Designing an antibody against a RelE/ParE family toxin

The target was a protein from Sphaerotilaceae, assigned to the RelE/ParE toxins of type II toxin-antitoxin systems. Its site spanned a face of strands, an adjacent helix and several loops, mixing charged and hydrophobic side chains.

Target sequence: MKLSSLQIEPEPLTALTVEAGKLLAAGKFSDLAERLGYAVALGRNPATAIQEDLRSSLAELGDTQLDYGAEPATRVKYFKPNDNNLYAVVECVLATTGGHGVLIELVVFGGGNEFHATLEQVSAAA

Starting antibody Fv: VH: QVQLQQSGAELVKPGASVKLSCKASGYNFLRGRLQWVKQRPGQGLEWIGEIRMRYGYANYNQKFKGKATLTVDTSSSTAYMQLSSLTSEDSAVYYCANLRGIRNYWGQGTTLTVSS VL: DVVMTQTPLSLPVSLGDQASISCRSSQSDDENNDYTYFHWYLQKPGQSPKLLIYKVSSRASGVPDRFSGSGSGTDFTLKISRVEAEDLGVYFCSQDGFMASTFGGGTKLEIK

Co-folded model of the target and the binder:
């Protein structure tokens, strides 16, 4: 997803990542994949990979679904200058109905006025 | 089976540097973060830092900035930790570990002895 | 910097006793708006540490129900209802934030 220089601030990035979490919790895997991709699909179809990684994460936790009613925990980090054009990451833990968490990460690449966000992580949080 | 295989014991002199390795198998190396932990004899565990395997981006405990350098070789699924300007305080067992999941994985540890 | 303080440092017991280990964090995860998980590890002699309790109170796979974890904020407790010989070793608490991880100094559970 292409981002403007105004959309790389903490509040817009947090809002985007929370929206990604809502799509995930609603089972809208194709919509999520079309919007943000899935950088760790690793040869799988991106929407299928998101679904599989969520199912595997919930199974590891002993849970069946995400909890829409809980406020997610978020954190924005900005990378120091680096050779991979990594700009920022938003770490977001989505509550499960069993009282556990699923970590999602949104990674932002770029510099100047051109930035891109991608979904990179769906895993059981410890 | 997930395995973290660490390099063998090291005996080095003060002032030298050493590079310890941790080879991962049995899971997708690129999805993970790998942590390094120090344990001096009879003492607790100290978190040194973590590295994002996909990017080679490292995050350090402030105490170890300038002492430890974390790197990866993605083609060999191997993480490295270099310790510089060694002193007797660096004598310890060093673990690599994957601590971010409920299936917590530890290497077997590498003993470093710094002796004049 | 987060500091994890464990008490006691050494806990001598007889087999069948109840044991209680405390851990205090210098910072609540709520204060920093960070999402932090609190865990307990057991390290037996000559072994790497192993996860015992994760997310305050959840037992890791294969951990007997005589182990229980509790707490919130900055104060956490591990209890063993009836100590068995295989429970002996060093127990570590851990706070695992998105920024950094921190370990306690350890509590040695040993036969008196």
């Amino acid at each position: 997803m292409k981002l403007s220089s105004l959309q790389i601030e903490p509040e817009p990035l947090t809002a985007l990542t929370v929206e990604a979490g809502k799509l995930l919790a609603a089972g809208k895997f194709s919509d999520l994949a079309e919007r943000l991709g899935y950088a760790v699909a690793l040869g799988r179809n991106p929407a299928t990979a998101i679904q599989e990684d969520l199912r595997s994460s919930l199974a590891e936790l002993g849970d069946t679904q995400l909890d829409y009613g809980a406020e997610p925990a978020t954190r924005v980090k900005y990378f120091k200058p680096n050779d991979n054009n990594l700009y920022a990451v938003v770490e977001c833990v989505l509550a499960t109905t069993g009282g556990h968490g699923v970590l999602i990460e949104l990674v932002v690449f770029g510099g100047g006025n051109e930035f891109h966000a991608t979904l990179e992580q769906v895993s059981a949080a410890a | 089976q997930v395995q973290l295989q660490q390099s063998g014991a090291e005996l080095v002199k003060p002032g030298a540097s050493v590079k310890l390795s941790c080879k991962a198998s049995g899971y997708n190396f690129l999805r993970g973060r790998l942590q390094w932990v120090k344990q001096r004899p009879g003492q607790g565990l100290e978190w040194i830092g973590e590295i994002r395997m996909r990017y080679g981006y490292a995050n350090y405990n402030q105490k170890f900035k300038g002492k430890a350098t974390l790197t990866v070789d993605t083609s060999s699924s191997t993480a490295y930790m270099q310790l510089s300007s060694l002193t007797s305080e660096d004598s310890a067992v060093y673990y690599c570990a994957n601590l971010r999941g409920i299936r917590n994985y530890w290497g077997q540890g590498t003993t470093l002895t710094v002796s004049s | 910097d987060v500091v994890m303080t464990q008490t006691p440092l050494s806990l001598p017991v007889s087999l069948g006793d109840q044991a209680s280990i405390s851990c205090r964090s210098s910072q609540s995860d709520d204060e920093n708006n960070d999402y932090t998980y609190f865990h307990w590890y057991l390290q037996k002699p000559g072994q790497s540490p192993k996860l015992l309790i994760y997310k305050v109170s959840s037992r890791a796979s294969g951990v007997p129900d005589r182990f229980s974890g509790s707490g919130s904020g900055t104060d956490f407790t591990l209890k063993i209802s009836r100590v068995e010989a295989e429970d002996l070793g060093v127990y570590f608490c851990s706070q695992d934030g998105f920024m950094a991880s921190t370990f306690g100094g350890g509590t040695k559970l040993e036969i008196k």

All structures and binding effects here were computed, not measured, and could be mistaken. H: and L: mark the antibody's heavy and light chains, and unprefixed residues belong to the target. Numbering runs sequentially along each chain.

1. H:Arg52→Gly with L:Tyr54→Ile, against the starting design: the predicted advantage went to the start, which remained the running best. The arginine, in CDR-H2, had formed a salt bridge with Glu105, while the framework tyrosine only grazed His100. The variant could not be placed reliably, but glycine cannot pair with a carboxylate, making the missing charge a plausible cause.

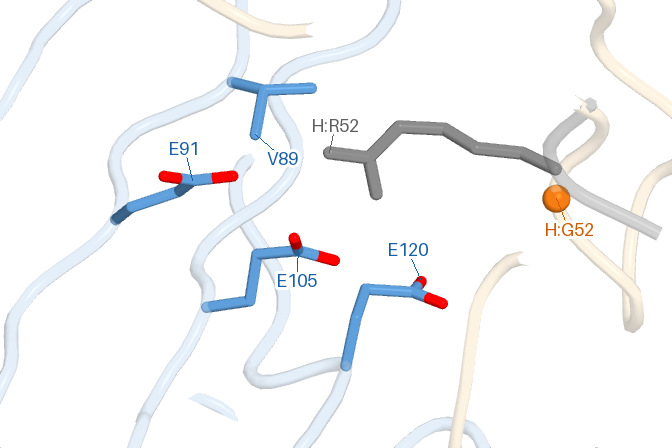
H:Arg52→Gly near Glu91, Glu105 and Glu120, with the old side chain gray, the new orange and target residues blue. Only one of the repeated predictions is pictured each time, with dashes for its possible hydrogen bonds; the text follows the consensus of the predictions, so the two can differ.

2. H:Tyr57→Lys and L:Asn32→Asp, compared with the running best, produced much looser predicted binding. The CDR-H2 tyrosine had rested against Phe79 and Leu86, whereas the asparagine had no stable partner. No dependable pose emerged, though lysine might suit that hydrophobic patch poorly, especially with Lys80 nearby.

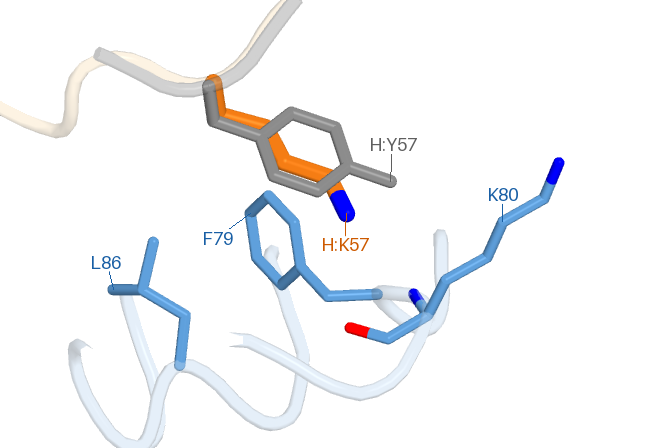
H:Tyr57→Lys near Phe79, Lys80 and Leu86, with the variant laid onto the earlier pose.

3. For predicted binding, H:Tyr55→Ala with L:Tyr35→Trp was detrimental. H:Tyr55 had covered Leu86 and Phe109 and hydrogen-bonded to Glu120, roles alanine is too small to fill. In CDR-L1, L:Tyr35 had touched Val93, where tryptophan might be too bulky. The new pose was uncertain, and either mutation could have been responsible.

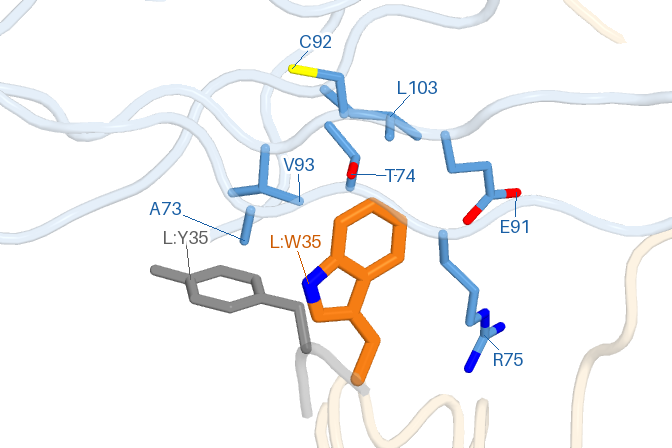
L:Tyr35→Trp near Ala73, Arg75, Glu91 and Val93.

4. With H:Tyr57→Val and H:Arg100→Val introduced, predicted affinity held roughly steady, and the running best stayed. H:Val57 gave up Phe79 but kept Leu86 and reached Asn82 and Asn84, suggesting that a smaller hydrophobic group could serve here. In CDR-H3, H:Val100 traded arginine's faint contacts with the target's tail for equally faint ones with Leu103, Glu105 and Gln121.

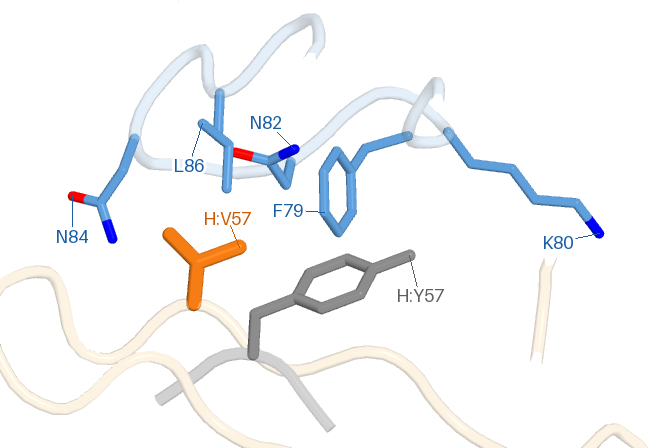
H:Tyr57→Val beside Phe79, Asn82, Asn84 and Leu86.

5. L:Glu31→Tyr with L:Tyr37→Asn greatly strengthened predicted binding, and this design became the running best. The glutamate had lacked a steady partner, but L:Tyr31 lay along Ala73, Thr74 and Arg75 and hydrogen-bonded to Arg75 and Glu91. Its CDR-L1 neighbours L:Asp29 and L:Asp30 gained salt bridges to Arg75. L:Asn37 merely brushed Arg75, as its predecessor had Val93 and Ala126. The new ring and hydroxyl probably anchored the loop, although neither mutation was tested alone.

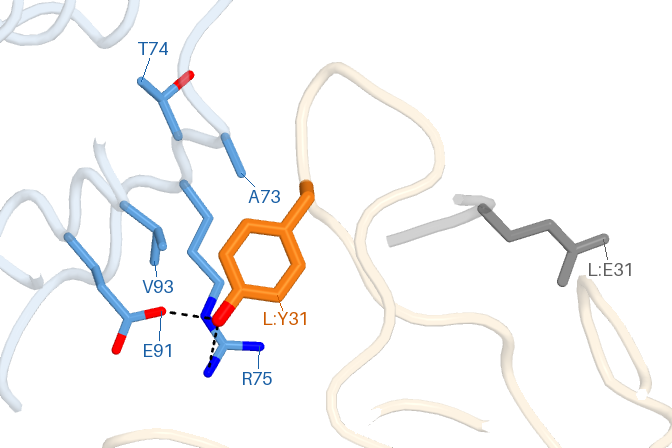
L:Glu31→Tyr near Ala73, Thr74, Arg75 and Glu91, with the old binder laid onto the new pose.

6. L:Asp30→Thr with L:Tyr35→Phe, against the running best: the modelled advantage lay with the running best. Neutral threonine lost the aspartate's salt bridges to Arg75 and Lys77, while phenylalanine kept tyrosine's contacts with Ala73 and Val93. L:Asn32 and L:Lys55 also lost hydrogen bonds to the target backbone. Removing an acid from a basic patch was a likely cost, though the missing hydroxyl may have contributed.

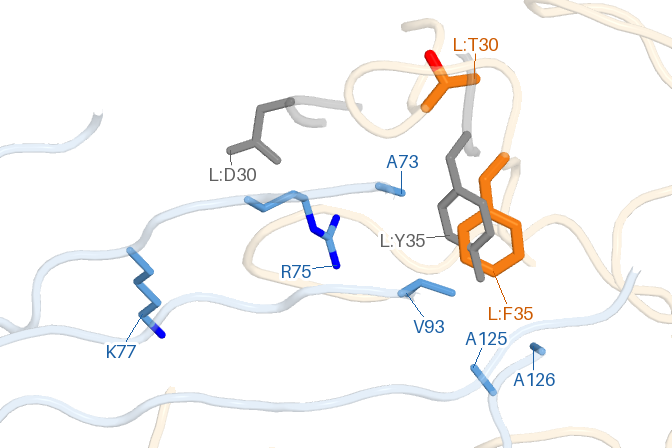
L:Asp30→Thr and L:Tyr35→Phe near Ala73, Arg75, Lys77 and Val93.

7. H:Tyr57→His and L:Asn33→Lys gave looser computed binding than the running best. Histidine retained Asn82 and Leu86 but let go of Phe79, and lysine lost asparagine's contact with Ala73. The salt bridge from L:Asp30 to Arg75 also disappeared. Since valine had surrendered Phe79 in a tied design, histidine's polarity or the extra positive charge in CDR-L1 may have mattered more.

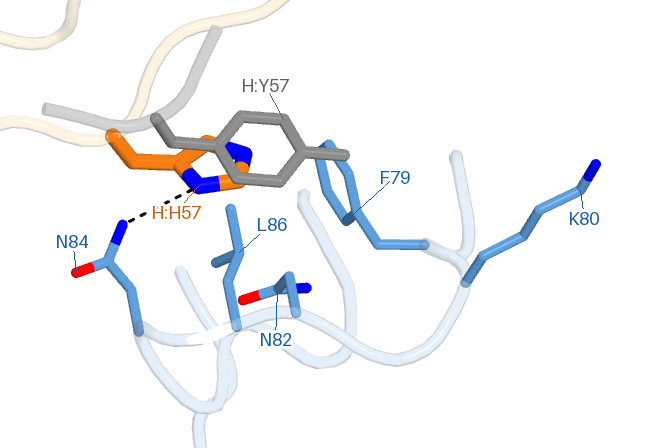
H:Tyr57→His beside Phe79, Asn82 and Leu86.

8. For binding, H:Asn28→Met with L:Lys55→Ile was predicted to be beneficial, and both were carried forward. In CDR-H1, methionine lost asparagine's contact with Leu42. In CDR-L2, isoleucine gave up hydrogen bonds to the backbones of Gly99 and Ala126 but stayed against Ala126. Meanwhile L:His39 reached Ala126 and H:Ile102 reached Glu60. A nonpolar neighbour may have suited the terminal alanine, but the contacts did not clearly explain the gain.

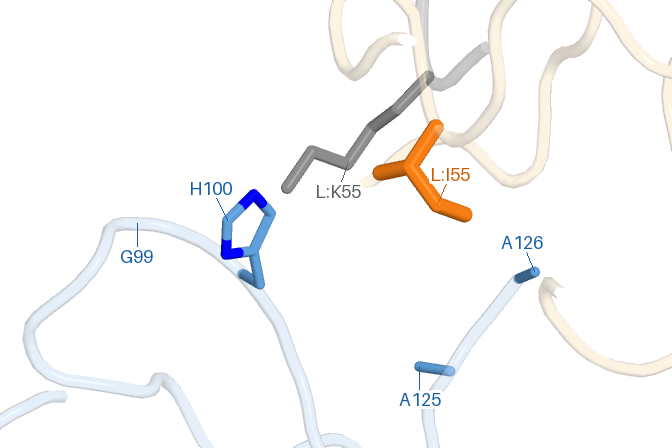
L:Lys55→Ile near Gly99, His100 and Ala126.

9. With H:Ile102→Tyr and L:Asn33→Lys introduced, predicted affinity fell sharply. The CDR-H3 isoleucine had nestled against Glu60, Leu61 and Ala124. Tyrosine instead met Val93 and Ala125, the binder shifted, and H:Arg103 no longer lay against Glu60. The ring may have been too large for isoleucine's niche, but L:Lys33, again losing Ala73, could have shared the blame.

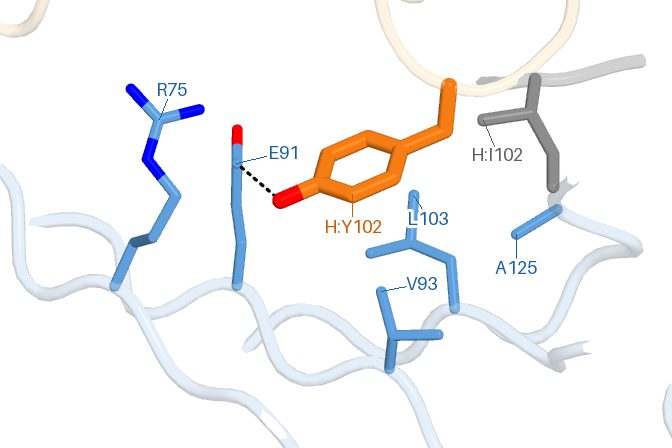
H:Ile102→Tyr near Val93, Leu103 and Ala125, with the old binder laid onto the new pose.

10. H:Met28→Asn with L:Tyr35→Phe greatly weakened modelled binding. Restoring asparagine recovered the Leu42 contact, and phenylalanine still touched Ala73 and Val93. Elsewhere, H:Tyr57 lost a hydrogen bond to the Lys80 backbone and L:Phe98 left Arg75. The contacts at the mutated positions did not account for so large a drop.

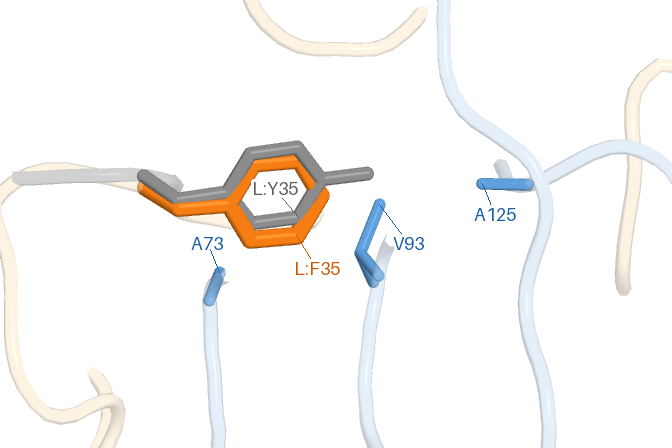
L:Tyr35→Phe beside Ala73, Val93 and Ala125.

11. H:Tyr57→Phe with L:Phe98→Ala, against the running best: the prediction favored the running best. H:Phe57 kept Phe79, Asn82 and Leu86 and added Asn84, but lacked the hydroxyl that had bonded to the Lys80 backbone. In CDR-L3, L:Phe98 had spanned Arg75, Val76, Lys77, Val89 and Glu91, whereas alanine reached only Arg75 and Lys77. Uncovering this strand surface seemed the likelier cost.

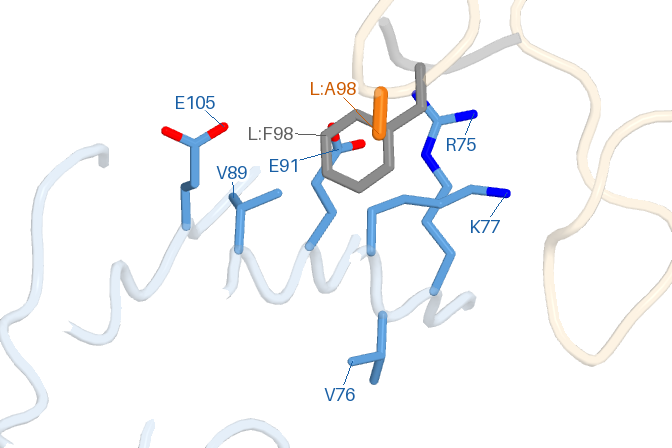
L:Phe98→Ala near Arg75, Val76, Lys77, Val89 and Glu91.

12. H:Arg103→Leu and L:Asp96→Thr, compared with the running best, were expected to bind far more loosely. Leucine still touched Glu60 on the helix but could not replace arginine's salt bridge. In CDR-L3, threonine only skimmed Arg75, losing the hydrogen bond made by the aspartate's backbone. Two separate polar anchors had gone, and either might have driven the decline.

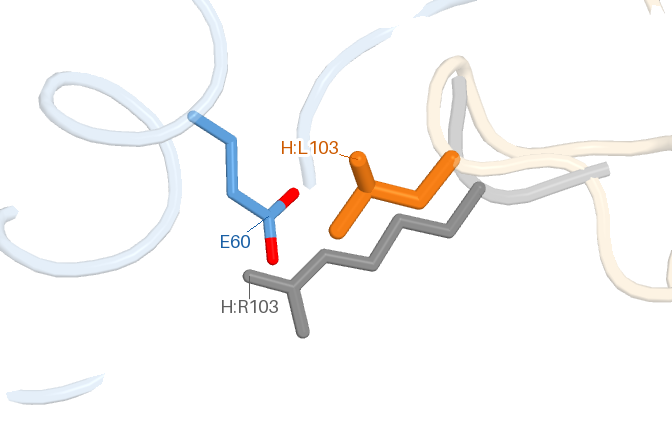
H:Arg103→Leu beside Glu60.

13. For computed binding, L:Asn32→Pro with L:Ser58→Ala was strongly detrimental. The asparagine had lain against Ala73 and Thr74 and hydrogen-bonded to the Thr74 backbone, partly through its own backbone. Proline, which lacks an amide hydrogen and constrains the chain, barely reached Thr74. Since L:Ser58 lost only a glancing contact with His100, disrupted pairing with the target strand was the more probable explanation.

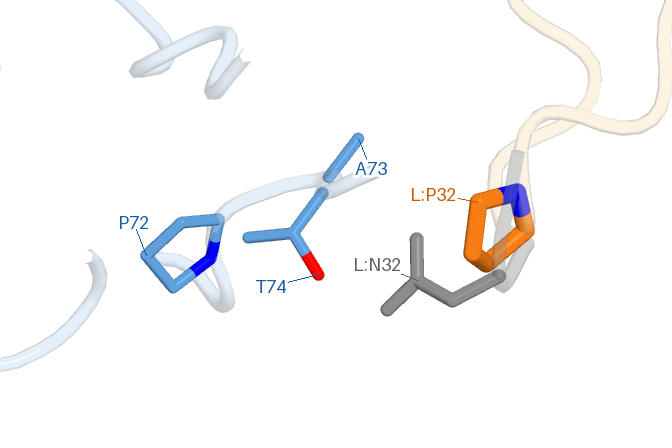
L:Asn32→Pro near Pro72, Ala73 and Thr74.

14. With H:Arg33→Ser and L:Tyr35→Phe introduced, predicted affinity fell. Short, neutral serine lost the CDR-H1 arginine's salt bridges to Glu91 and Glu105. Phenylalanine kept Ala73 but moved from Val93 to Thr74 and Arg75, while H:Tyr55 lost Phe109. Leaving the acids without this partner plausibly hurt, but every design carrying L:Phe35 had fared worse, so the arginine's share remained unclear.

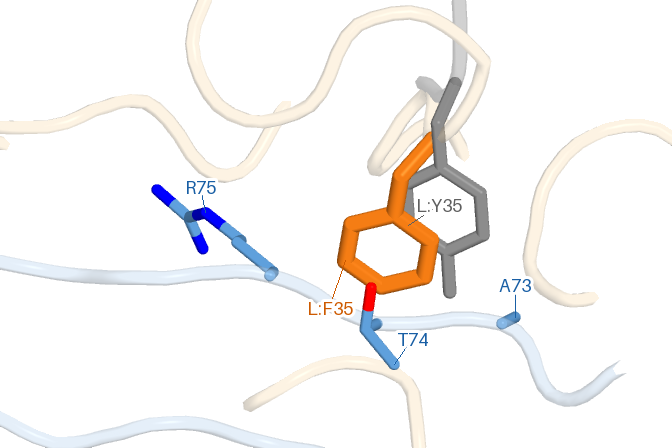
L:Tyr35→Phe near Ala73, Thr74 and Arg75, with the old binder laid onto the new pose.

15. H:Gly101→Asn with L:Asp96→Asn strengthened predicted binding, giving a new running best. H:Asn101, like glycine, scarcely touched the target's tail. L:Asn96 preserved the backbone hydrogen bond to Arg75 that threonine had lost, suggesting that shape mattered more than charge there. H:Leu30 gained Leu42 and H:Tyr55 bonded to Asn84, while the H:Arg100 salt bridge to Glu91 and the H:Tyr57 bond to Lys80 vanished. These exchanges offered no clear reason for the improvement.

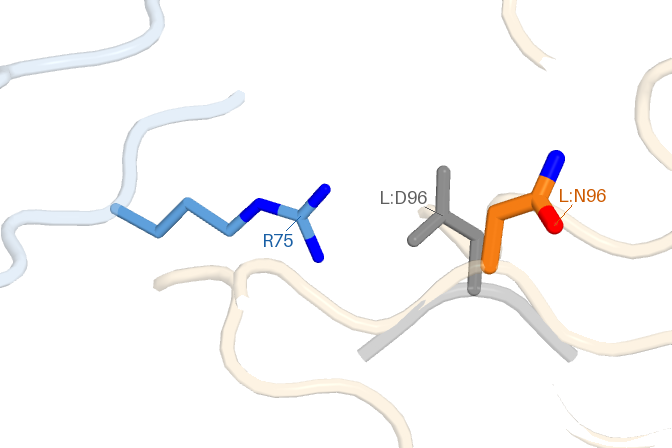
L:Asp96→Asn beside Arg75.

That design was the best overall, with a confidently modelled interface and far stronger predicted binding than the start. It carried H:Asn28→Met, H:Gly101→Asn, L:Glu31→Tyr, L:Tyr37→Asn, L:Lys55→Ile and L:Asp96→Asn.

Final sequence: VH: QVQLQQSGAELVKPGASVKLSCKASGYMFLRGRLQWVKQRPGQGLEWIGEIRMRYGYANYNQKFKGKATLTVDTSSSTAYMQLSSLTSEDSAVYYCANLRNIRNYWGQGTTLTVSS VL: DVVMTQTPLSLPVSLGDQASISCRSSQSDDYNNDYTNFHWYLQKPGQSPKLLIYIVSSRASGVPDRFSGSGSGTDFTLKISRVEAEDLGVYFCSQNGFMASTFGGGTKLEIK

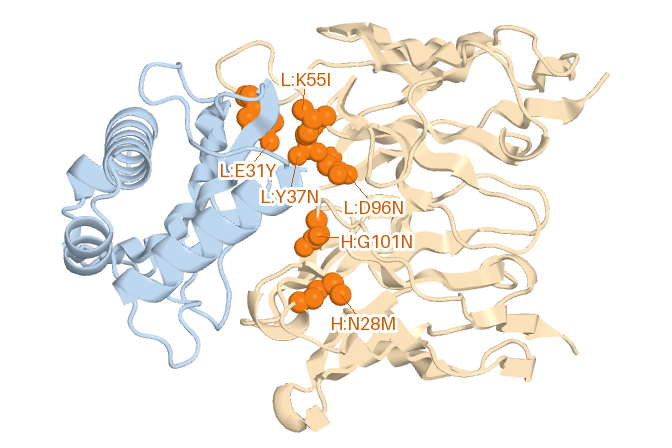
The final complex, with the target pale blue, the binder pale orange and side chains differing from the start as orange spheres.

So what did this target want? Mutations always came in pairs, so single-position preferences remained inferences. Along the strand from Ala73 to Lys77, the predictions favored a well-seated CDR-L1: L:Tyr31 for packing and hydrogen bonding, L:Asn32 for backbone pairing, and L:Asp29 and L:Asp30 opposite Arg75 and Lys77. Nearby, they favored L:Tyr35, a broad ring at L:Phe98 and the backbone bond from L:Asn96.

On the heavy chain, they favored positive charges facing the acids, with H:Arg33 and H:Arg52 at Glu91 and Glu105, and H:Arg103 at Glu60. Hydrophobic patches suited H:Tyr55 and H:Tyr57 around Leu86, and compact aliphatic groups at H:Ile102 by Leu61 and L:Ile55 by Ala126. H:Met28 was worth keeping despite having no steady contact.

The predictions argued against removing those paired charges, shrinking H:Tyr55 or L:Phe98 to alanine, enlarging H:Ile102, stripping the hydroxyl from L:Tyr35, replacing H:Tyr57 with lysine or histidine, and putting proline at L:Asn32 or lysine at L:Asn33.